# Nanobody design against a Rhizoctonia solani lectin domain

The target is a ricin B lectin domain-containing protein from Rhizoctonia solani, possibly a single domain of it: MSLSAGVYRIKNVDSGTYLVLPSSAKDTVIVCAAAPATDKKSLWRLVPSGGKFKLKNLEFNQECTIQGTTYAVAAASGYEWNFLSAGSGAHYIDSGINGVVIQKQKAELGAVTGANHQKWVFETAK

The starting nanobody, numbered sequentially like the target, is: QVQLQESGGGLVQAGGSLRLSCAASGYTSSIYSMGWYRQAPGKEREFVAAISRGGRTSYADSVKGRFTISRDNAKNTVYLQMNSLKPEDTAVYYCAAFVEGSPYTLYWGQGTQVTVSS

Co-folded model of the target and the binder:
């Protein structure tokens, strides 16, 4: 099932921690961390863009983009991401570049392997 | 389902070249991307190269400039041209296809051995 526009917490299947933008500085690397459900640093708006979605952080109004080929970072204007079904309500956050997806606890980019650290559950914000 | 058949592995001296092939069959219209991974004894499987539906390529840093991935759309086949081979390239090379679905699923070939002697 495809995701709809809305506000979500984005949980890593492997670690059980959430994507967090820890500061407002340009090019801040997005990380996985424990976060209470009310922490806007862990809240992301899925904004439709070009048949894909941008991810906009609710604390800082910055968007998730790619720095070089290595990390997901904050910027004023974000990358357009695909969300590909990974089963059990989880998704890959796919760059559209050769099966390169967001993975691990510093939101890195890496080639898809099917590993749990590449899978993300989008939990609707309350 | 998608089936993958690798070929072209073998024994080669350092500095030599080898060309791997991977033919895909089955529901090939659902292939999102194809690529090559490798696994040396006692190590985890690592990414080597990938090619997207649109023809964009990516490579692991350790093989950039030496390896080239390409494809033949008419045959649903991808190739890995391996030049300037080093003993550290010795591994089983696996073809992989990332296939659209619910869920998107990674299919693997059985692997082909590449051995680079010094």
């Amino acid at each position: 099932m495809s995701l709809s526009a809305g506000v979500y917490r984005i949980k890593n299947v492997d670690s059980g921690t959430y994507l967090v933008l820890p500061s407002s500085a340009k090019d801040t690397v997005i990380v996985c961390a424990a976060a209470p459900a009310t922490d806007k640093k862990s809240l992301w708006r899925l904004v439709p863009s070009g048949g894909k979605f941008k991810l906009k952080n609710l604390e800082f109004n910055q968007e998730c983009t790619i720095q070089g080929t290595t990390y997901a970072v904050a910027a004023a204007s974000g990358y357009e991401w695909n969300f590909l079904s990974a089963g059990s309500g989880a998704h890959y956050i796919d760059s559209g570049i050769n099966g390169v997806v967001i993975q691990k606890q510093k939101a890195e980019l890496g080639a898809v392997t099917g590993a749990n650290h590449q899978k993300w559950v989008f939990e609707t914000a309350k | 389902q998608v089936q993958l058949q690798e070929s072209g592995g073998g024994l080669v001296q350092a500095g030599g070249s080898l060309r791997l092939s991977c033919a895909a069959s089955g529901y090939t219209s659902s292939i999102y991307s194809m690529g090559w991974y490798r696994q040396a004894p006692g190590k985890e499987r690592e990414f080597v190269a990938a090619i997207s539906r649109g023809g964009r390529t990516s490579y692991a840093d350790s093989v950039k400039g030496r390896f080239t991935i390409s494809r033949d759309n008419a045959k649903n086949t991808v190739y890995l041209q391996m030049n300037s081979l080093k003993p550290e390239d010795t591994a089983v090379y696996y073809c992989a296809a990332f296939v659209e679905g619910s869920p998107y699923t990674l299919y693997w070939g059985q692997g082909t051995q590449v051995t680079v002697s010094s």

All structures and binding effects here are computed predictions, not measurements.

Mutant 1. If I51L/S58L is applied to the starting binder, our first template, predicted binding stays flat. Both positions lie in CDR2. Residue 51 only grazes the target's Asn98, whether it is Ile or Leu. Binder Ser58 rests against Asn98, whereas Leu58 reaches the target's Val100. Leucine suits that hydrophobic partner, but exchanging one contact for another brings no evident gain, and the template stays.

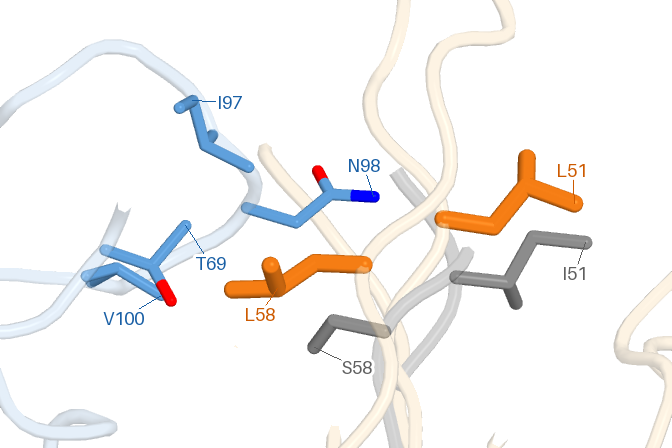
Swaps I51L/S58L near target Thr69, Ile97, Asn98 and Val100, with old side chains in gray, new ones in orange and target residues in blue. In every panel, a dashed line is a polar contact in that particular model; the description keeps to bonds found in a majority of the models.

Mutant 2. For the S33Y/I51L variant, we'd expect binding on par with the template's. In CDR1, Ser33 contacts only the target's Asn98, while the larger Tyr33 also covers target Gly99 and Val112. Leu51 remains peripheral. The ring fits, but the wider contact does not improve the prediction, so neither swap is kept.

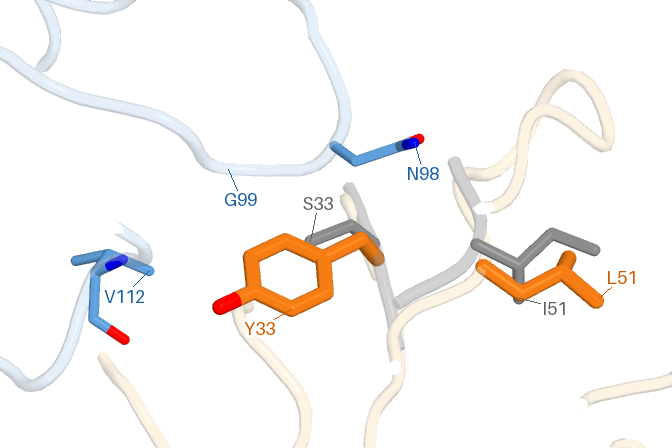
Swaps S33Y/I51L with target Asn98, Gly99 and Val112.

Mutant 3. Summary for S58A/F98L/S102E/L106F: a predicted setback. The mutant cannot be placed reliably on the target, so we reason from the old contacts. Ser58 touches target Asn98, and Ser102 in CDR3 is marginal. Two other CDR3 residues lie on largely hydrophobic surface: Phe98 on target Leu84, Tyr92 and Val112, and Leu106 on Val112 and Thr113. Removing one ring and adding another may spoil that fit, though no single swap can be blamed.

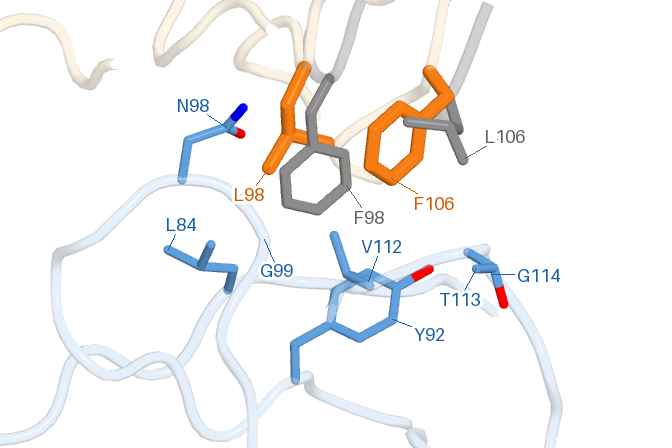
Swaps F98L and L106F among target Leu84, Tyr92, Val112 and Thr113.

Mutant 4. With S33Y/S58L applied, modelled binding holds level. Tyr33 again extends from target Asn98 to Gly99 and Val112, this time adding a hydrogen bond to the Val112 backbone. Leu58 lies against Asn98, as serine does. Even an extra hydrogen bond need not pay, perhaps because its partners must give up water to form it. We keep the template.

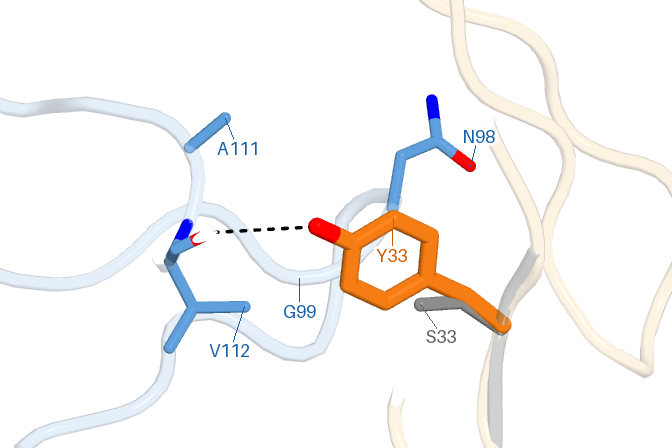
Swap S33Y beside target Asn98, Gly99, Ala111 and Val112.

Mutant 5. For the Y32D/S33T variant, we'd expect much weaker binding than the template's. In the template's CDR1, Tyr32 hydrogen-bonds to target Asn82 and Asp94 and leans on Leu84 and Asp94, while Ser33 touches Asn98. No dependable pose emerges for the mutant. Aspartate removes the ring and could bring a negative charge close to Asp94, a plausible penalty, although threonine's share is unknown.

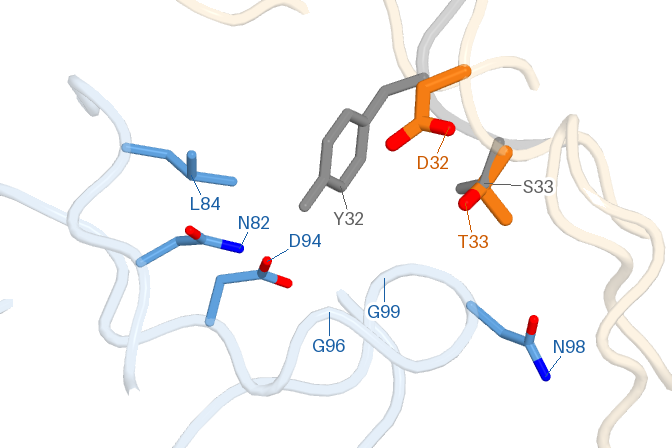
Swaps Y32D/S33T laid onto the template's pose, near target Asn82, Leu84, Asp94 and Asn98.

Mutant 6. Summary for Y32V/S33A/S58P/F98G: a large predicted setback. The binding mode becomes uncertain. Two rings that border target Leu84 disappear together, and glycine leaves no side chain to cover target Tyr92 and Val112. Both serines that touch target Asn98 also change, with proline constraining the backbone. Lost packing is a reasonable explanation, but the four swaps cannot be separated.

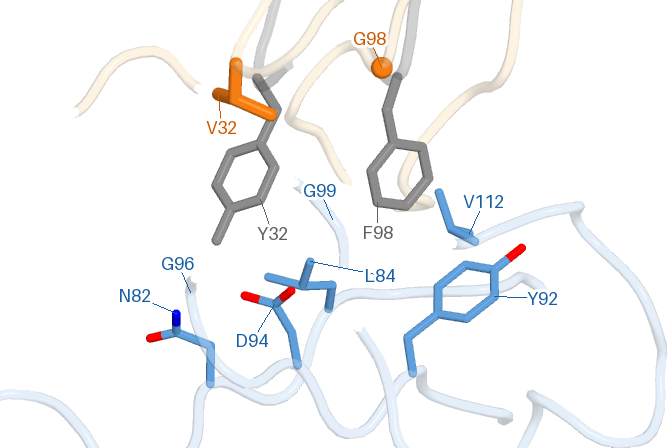
Swaps Y32V and F98G laid onto the template's pose, near target Leu84, Tyr92, Asp94 and Val112.

Mutant 7. If T57S/S102T/Y104Q/L106V is applied, predicted binding drops sharply. No convincing complex is found. In the template, Tyr104 of CDR3 covers target Leu84 and forms a backbone-to-backbone hydrogen bond with Ser85. Polar glutamine is probably a poorer cover, and Val106 has less reach than leucine toward target Val112 and Thr113. The other swaps look milder, since Thr57 in CDR2 binds target Asn98 through its backbone and Ser102 hardly makes contact.

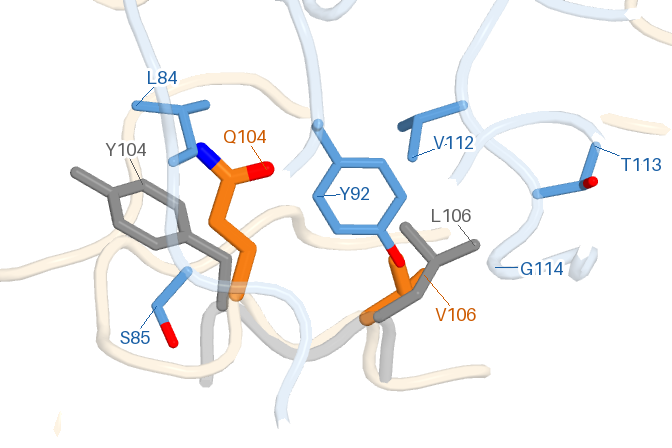
Swaps Y104Q and L106V laid onto the template's pose, near target Leu84, Ser85, Val112 and Thr113.

Mutant 8. For the S33I/S58T variant, we'd expect binding much like the template's. Both new residues keep the serines' contact with target Asn98, and Thr58 adds a hydrogen bond to it. Binder Pro103 gains contact with target Ser85. Meanwhile, binder Tyr32 loses its bond to Asn82 and its packing on Leu84, and Ser52 loses its backbone bond to Asn98. Gains and losses may cancel, and the template is unchanged.

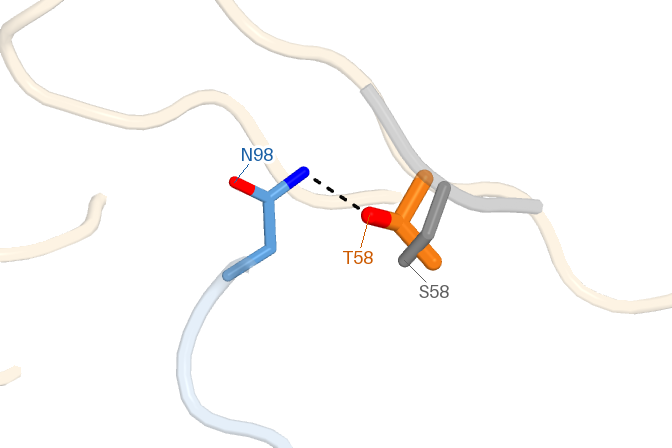
Swap S58T next to target Asn98.

Mutant 9. Summary for F98Y/Y104R: a major predicted setback. Both original rings touch target Leu84, and the mutant has no trustworthy pose. Tyrosine adds a hydroxyl where Phe98 meets target Leu84, Tyr92 and Val112, while arginine replaces the neighboring ring with a flexible, charged chain. Either could be costly on so hydrophobic a patch.

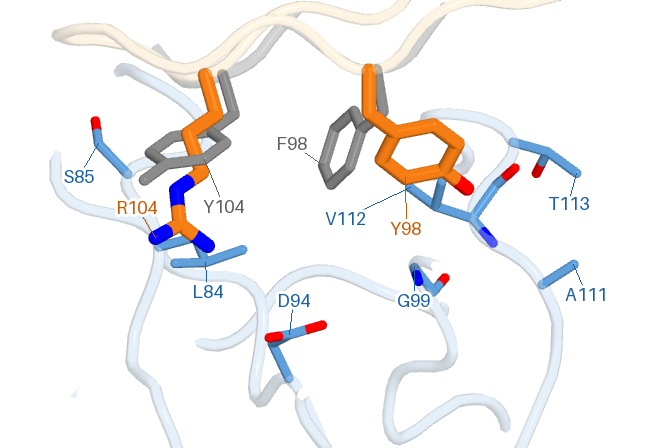
Swaps F98Y/Y104R laid onto the template's pose, near target Leu84, Ser85, Asp94 and Val112.

Mutant 10. If S58A/S102R is applied, computed binding stays about the same. Ala58 gives up serine's contact with target Asn98 and just brushes Ile97. Ser102 skims target Met1 and Ser85, and Arg102 similarly skims Ser2 and Ser85. Both positions seem tolerant, which suggests that mutant 3 suffers mainly from its swaps at 98 or 106. Neither swap is carried forward.

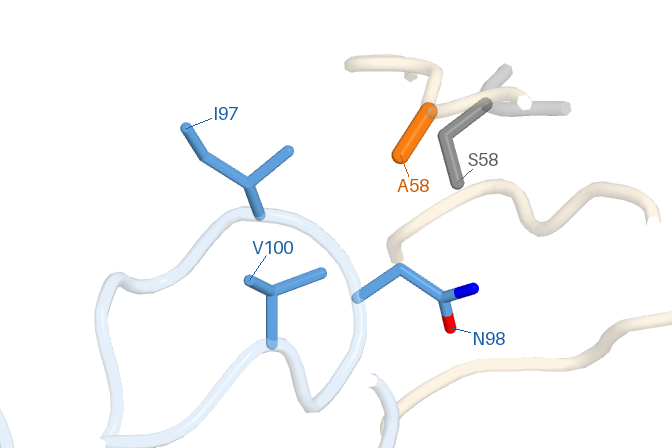
Swap S58A near target Ile97, Asn98 and Val100.

Mutant 11. For the S33Y/S58L/Y104W/L106I variant, we'd expect stronger binding than the template's. Tyr33 spans target Asn98, Gly99 and Val112, and Leu58 touches Asn98. Trp104 preserves tyrosine's packing on target Leu84 and the backbone bond to Ser85, while Ile106 keeps leucine's partners, Val112 and Thr113. Binder Ala50 gains a backbone bond to Asn98. Tyr32 loses its Leu84 contact and both hydrogen bonds, so these appear dispensable here. Because S33Y/S58L is neutral in mutant 4, the gain probably involves the CDR3 pair. A broader ring and a differently branched chain may fit better, though the unchanged partners do not show why. This becomes the template.

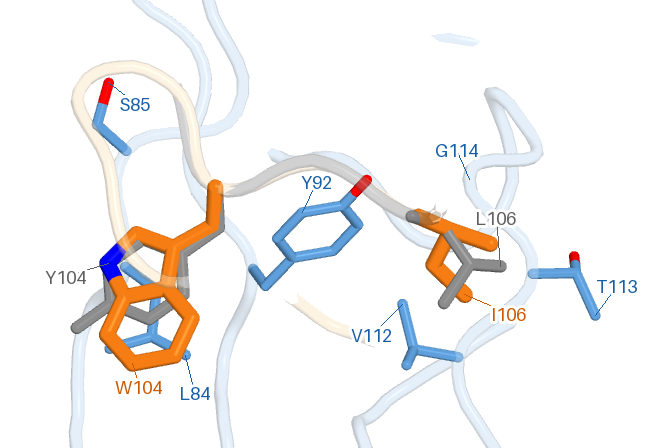
Swaps Y104W and L106I against target Leu84, Ser85, Tyr92, Val112 and Thr113.

Mutant 12. Summary for Y33F/S52V/R56E/P103R: a severe predicted setback. The model finds no secure placement. In the new template, Arg56 of CDR2 hydrogen-bonds to the backbone of target Gly96 and uses its own backbone to bind Asn98. Glutamate reverses its charge and cannot act as a side-chain donor. Pro103 in CDR3 sits on target Ala86 and Gly87, where arginine may be too bulky. Tyr33 also loses its hydroxyl, and the now marginal Ser52 becomes hydrophobic, so the cause remains unresolved.

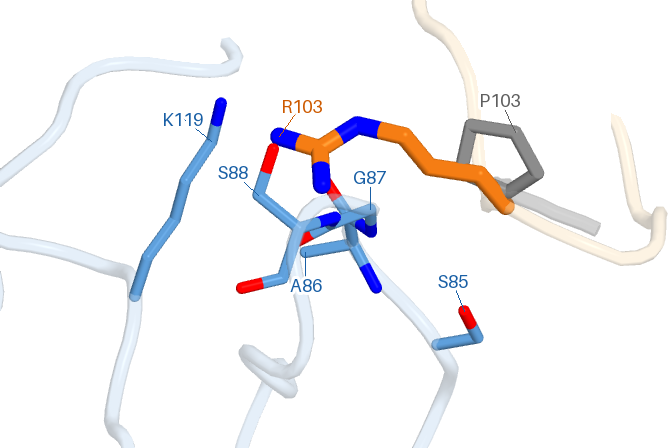
Swap P103R laid onto the template's pose, near target Ser85, Ala86, Gly87, Ser88 and Lys119.

Mutant 13. If A50I/R56K is applied, predicted binding falls steeply. The resulting pose is unreliable. Ala50 in CDR2 is close enough to target Asn98 for a backbone bond, so branched isoleucine may crowd it. Lysine keeps Arg56's charge but may not reproduce its hydrogen bond to target Gly96. Either swap could be responsible.

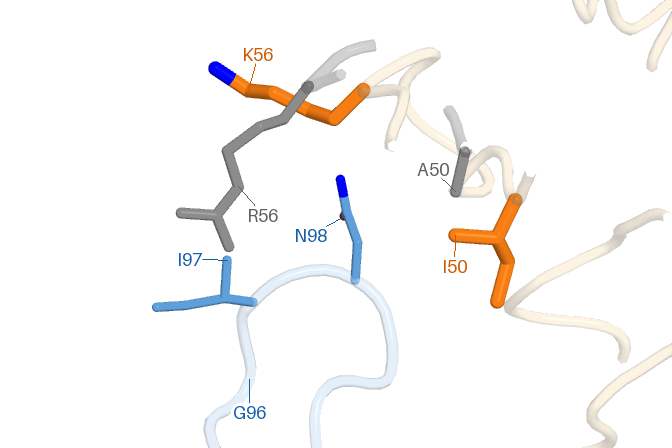
Swaps A50I/R56K beside target Gly96, Ile97 and Asn98.

Mutant 14. For the F98Y/P103G variant, we'd expect far weaker binding than the template's. Again no pose is convincing. Glycine removes the proline ring from target Ala86 and Gly87 and probably loosens CDR3. Tyr98 brings a hydroxyl to the patch formed by target Leu84, Tyr92 and Val112. F98Y also appears in mutant 9, which makes it suspect, but it is never tested alone.

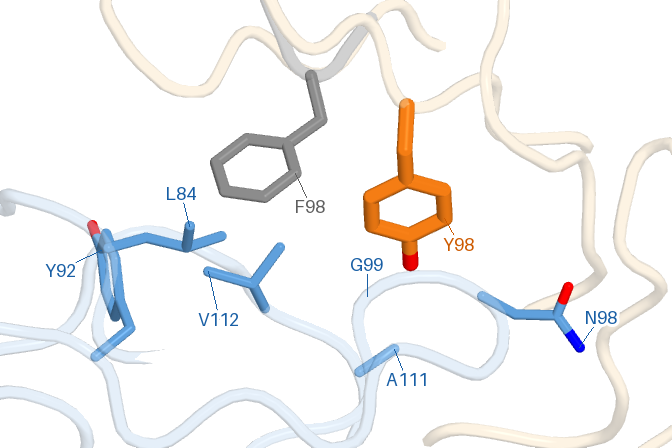
Swap F98Y among target Leu84, Tyr92, Asn98, Gly99, Ala111 and Val112.

Mutant 15. Summary for A50S/I51L: a predicted improvement. Where Ala50 binds target Asn98 through its backbone, Ser50 bonds through its side chain, and binder Arg56 now packs against Asn98 too. Residue 51 still makes only glancing contact. A small hydroxyl is a natural partner for an asparagine amide. Since I51L accompanies no gain in mutants 1 and 2, serine is the likelier contributor. Both swaps enter the template.

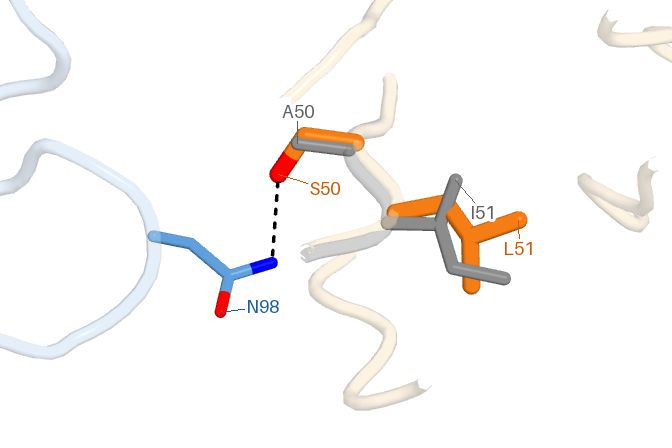
Swaps A50S/I51L next to target Asn98.

Mutant 16. If Y33S/F98M is applied, modelled binding goes down substantially. Ser33 loses target Gly99 and Val112 and scarcely reaches Asn98. Met98 keeps Val112 and picks up Gly99, but abandons phenylalanine's contacts with target Leu84 and Tyr92. Binder Arg56 gains contact with Ile97, evidently too little to compensate. Serine and tyrosine at 33 perform alike earlier, so losing the Phe98 ring is the leading explanation, although Tyr33 may matter more in this template.

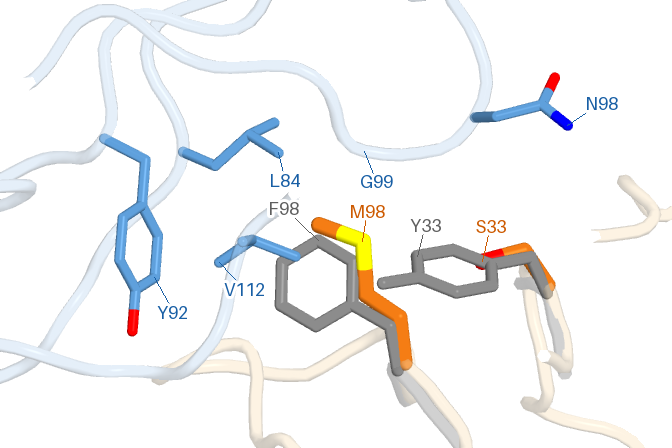
Swaps Y33S/F98M with target Leu84, Tyr92, Asn98, Gly99 and Val112.

Mutant 17. For the Y32D/S50D variant, we'd expect binding well below the template's. No credible pose is obtained. Tyr32 by now only skirts target Asp94, Gly96 and Gly99, so lost packing explains little, but repulsion from Asp94 would fit both this result and mutant 5. Asp50 also replaces a neutral hydrogen-bond partner of target Asn98 with a charge that may be costly to bury. The template stays.

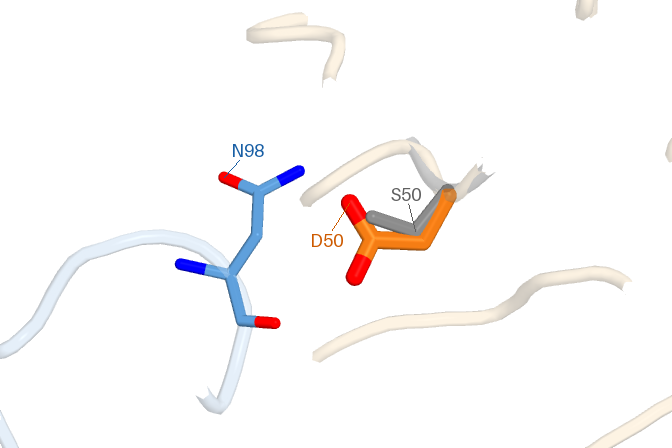
Swap S50D laid onto the template's pose, beside target Asn98.

The best design overall is mutant 15, carrying S33Y/A50S/I51L/S58L/Y104W/L106I. It is predicted to bind far better than the start, with moderate confidence in the modelled interface.

Its sequence is: QVQLQESGGGLVQAGGSLRLSCAASGYTSSIYYMGWYRQAPGKEREFVASLSRGGRTLYADSVKGRFTISRDNAKNTVYLQMNSLKPEDTAVYYCAAFVEGSPWTIYWGQGTQVTVSS

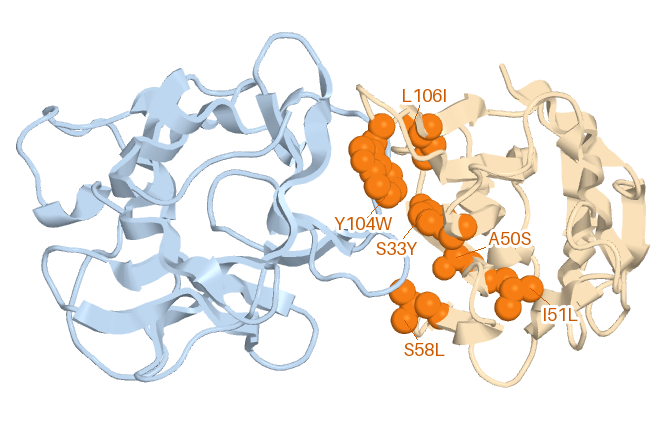
The final complex, with the target in pale blue, the binder in pale orange and side chains that differ from the start as orange spheres.

What does this target want? On its strand residues Leu84 and Tyr92 and the nearby loop residues Val112 and Thr113, the predictions favor closely fitted hydrophobic side chains: binder Phe98, a large ring such as Trp104, and an aliphatic residue such as Ile106. They favor keeping Pro103 against target Ala86 and Gly87, along with the backbone bond from residue 104 to Ser85. Framework residues Tyr37, Phe47 and Trp108, none of them varied, complete the contact with target Ala111 through Thr113.

At the target's Gly96 to Gly99 loop, the predictions favor hydrogen bonding, with small, neutral Ser50 facing Asn98 and Arg56 reaching the Gly96 backbone. Binder Tyr33 bridges the two regions, while positions 51, 58 and 102 appear more forgiving. The predictions argue against replacing Phe98, Pro103 or Arg56, putting polar or charged chains at 104, placing aspartate at 32, and adding bulk or charge at 50. Each of these cautions is an inference from mutants carrying several swaps.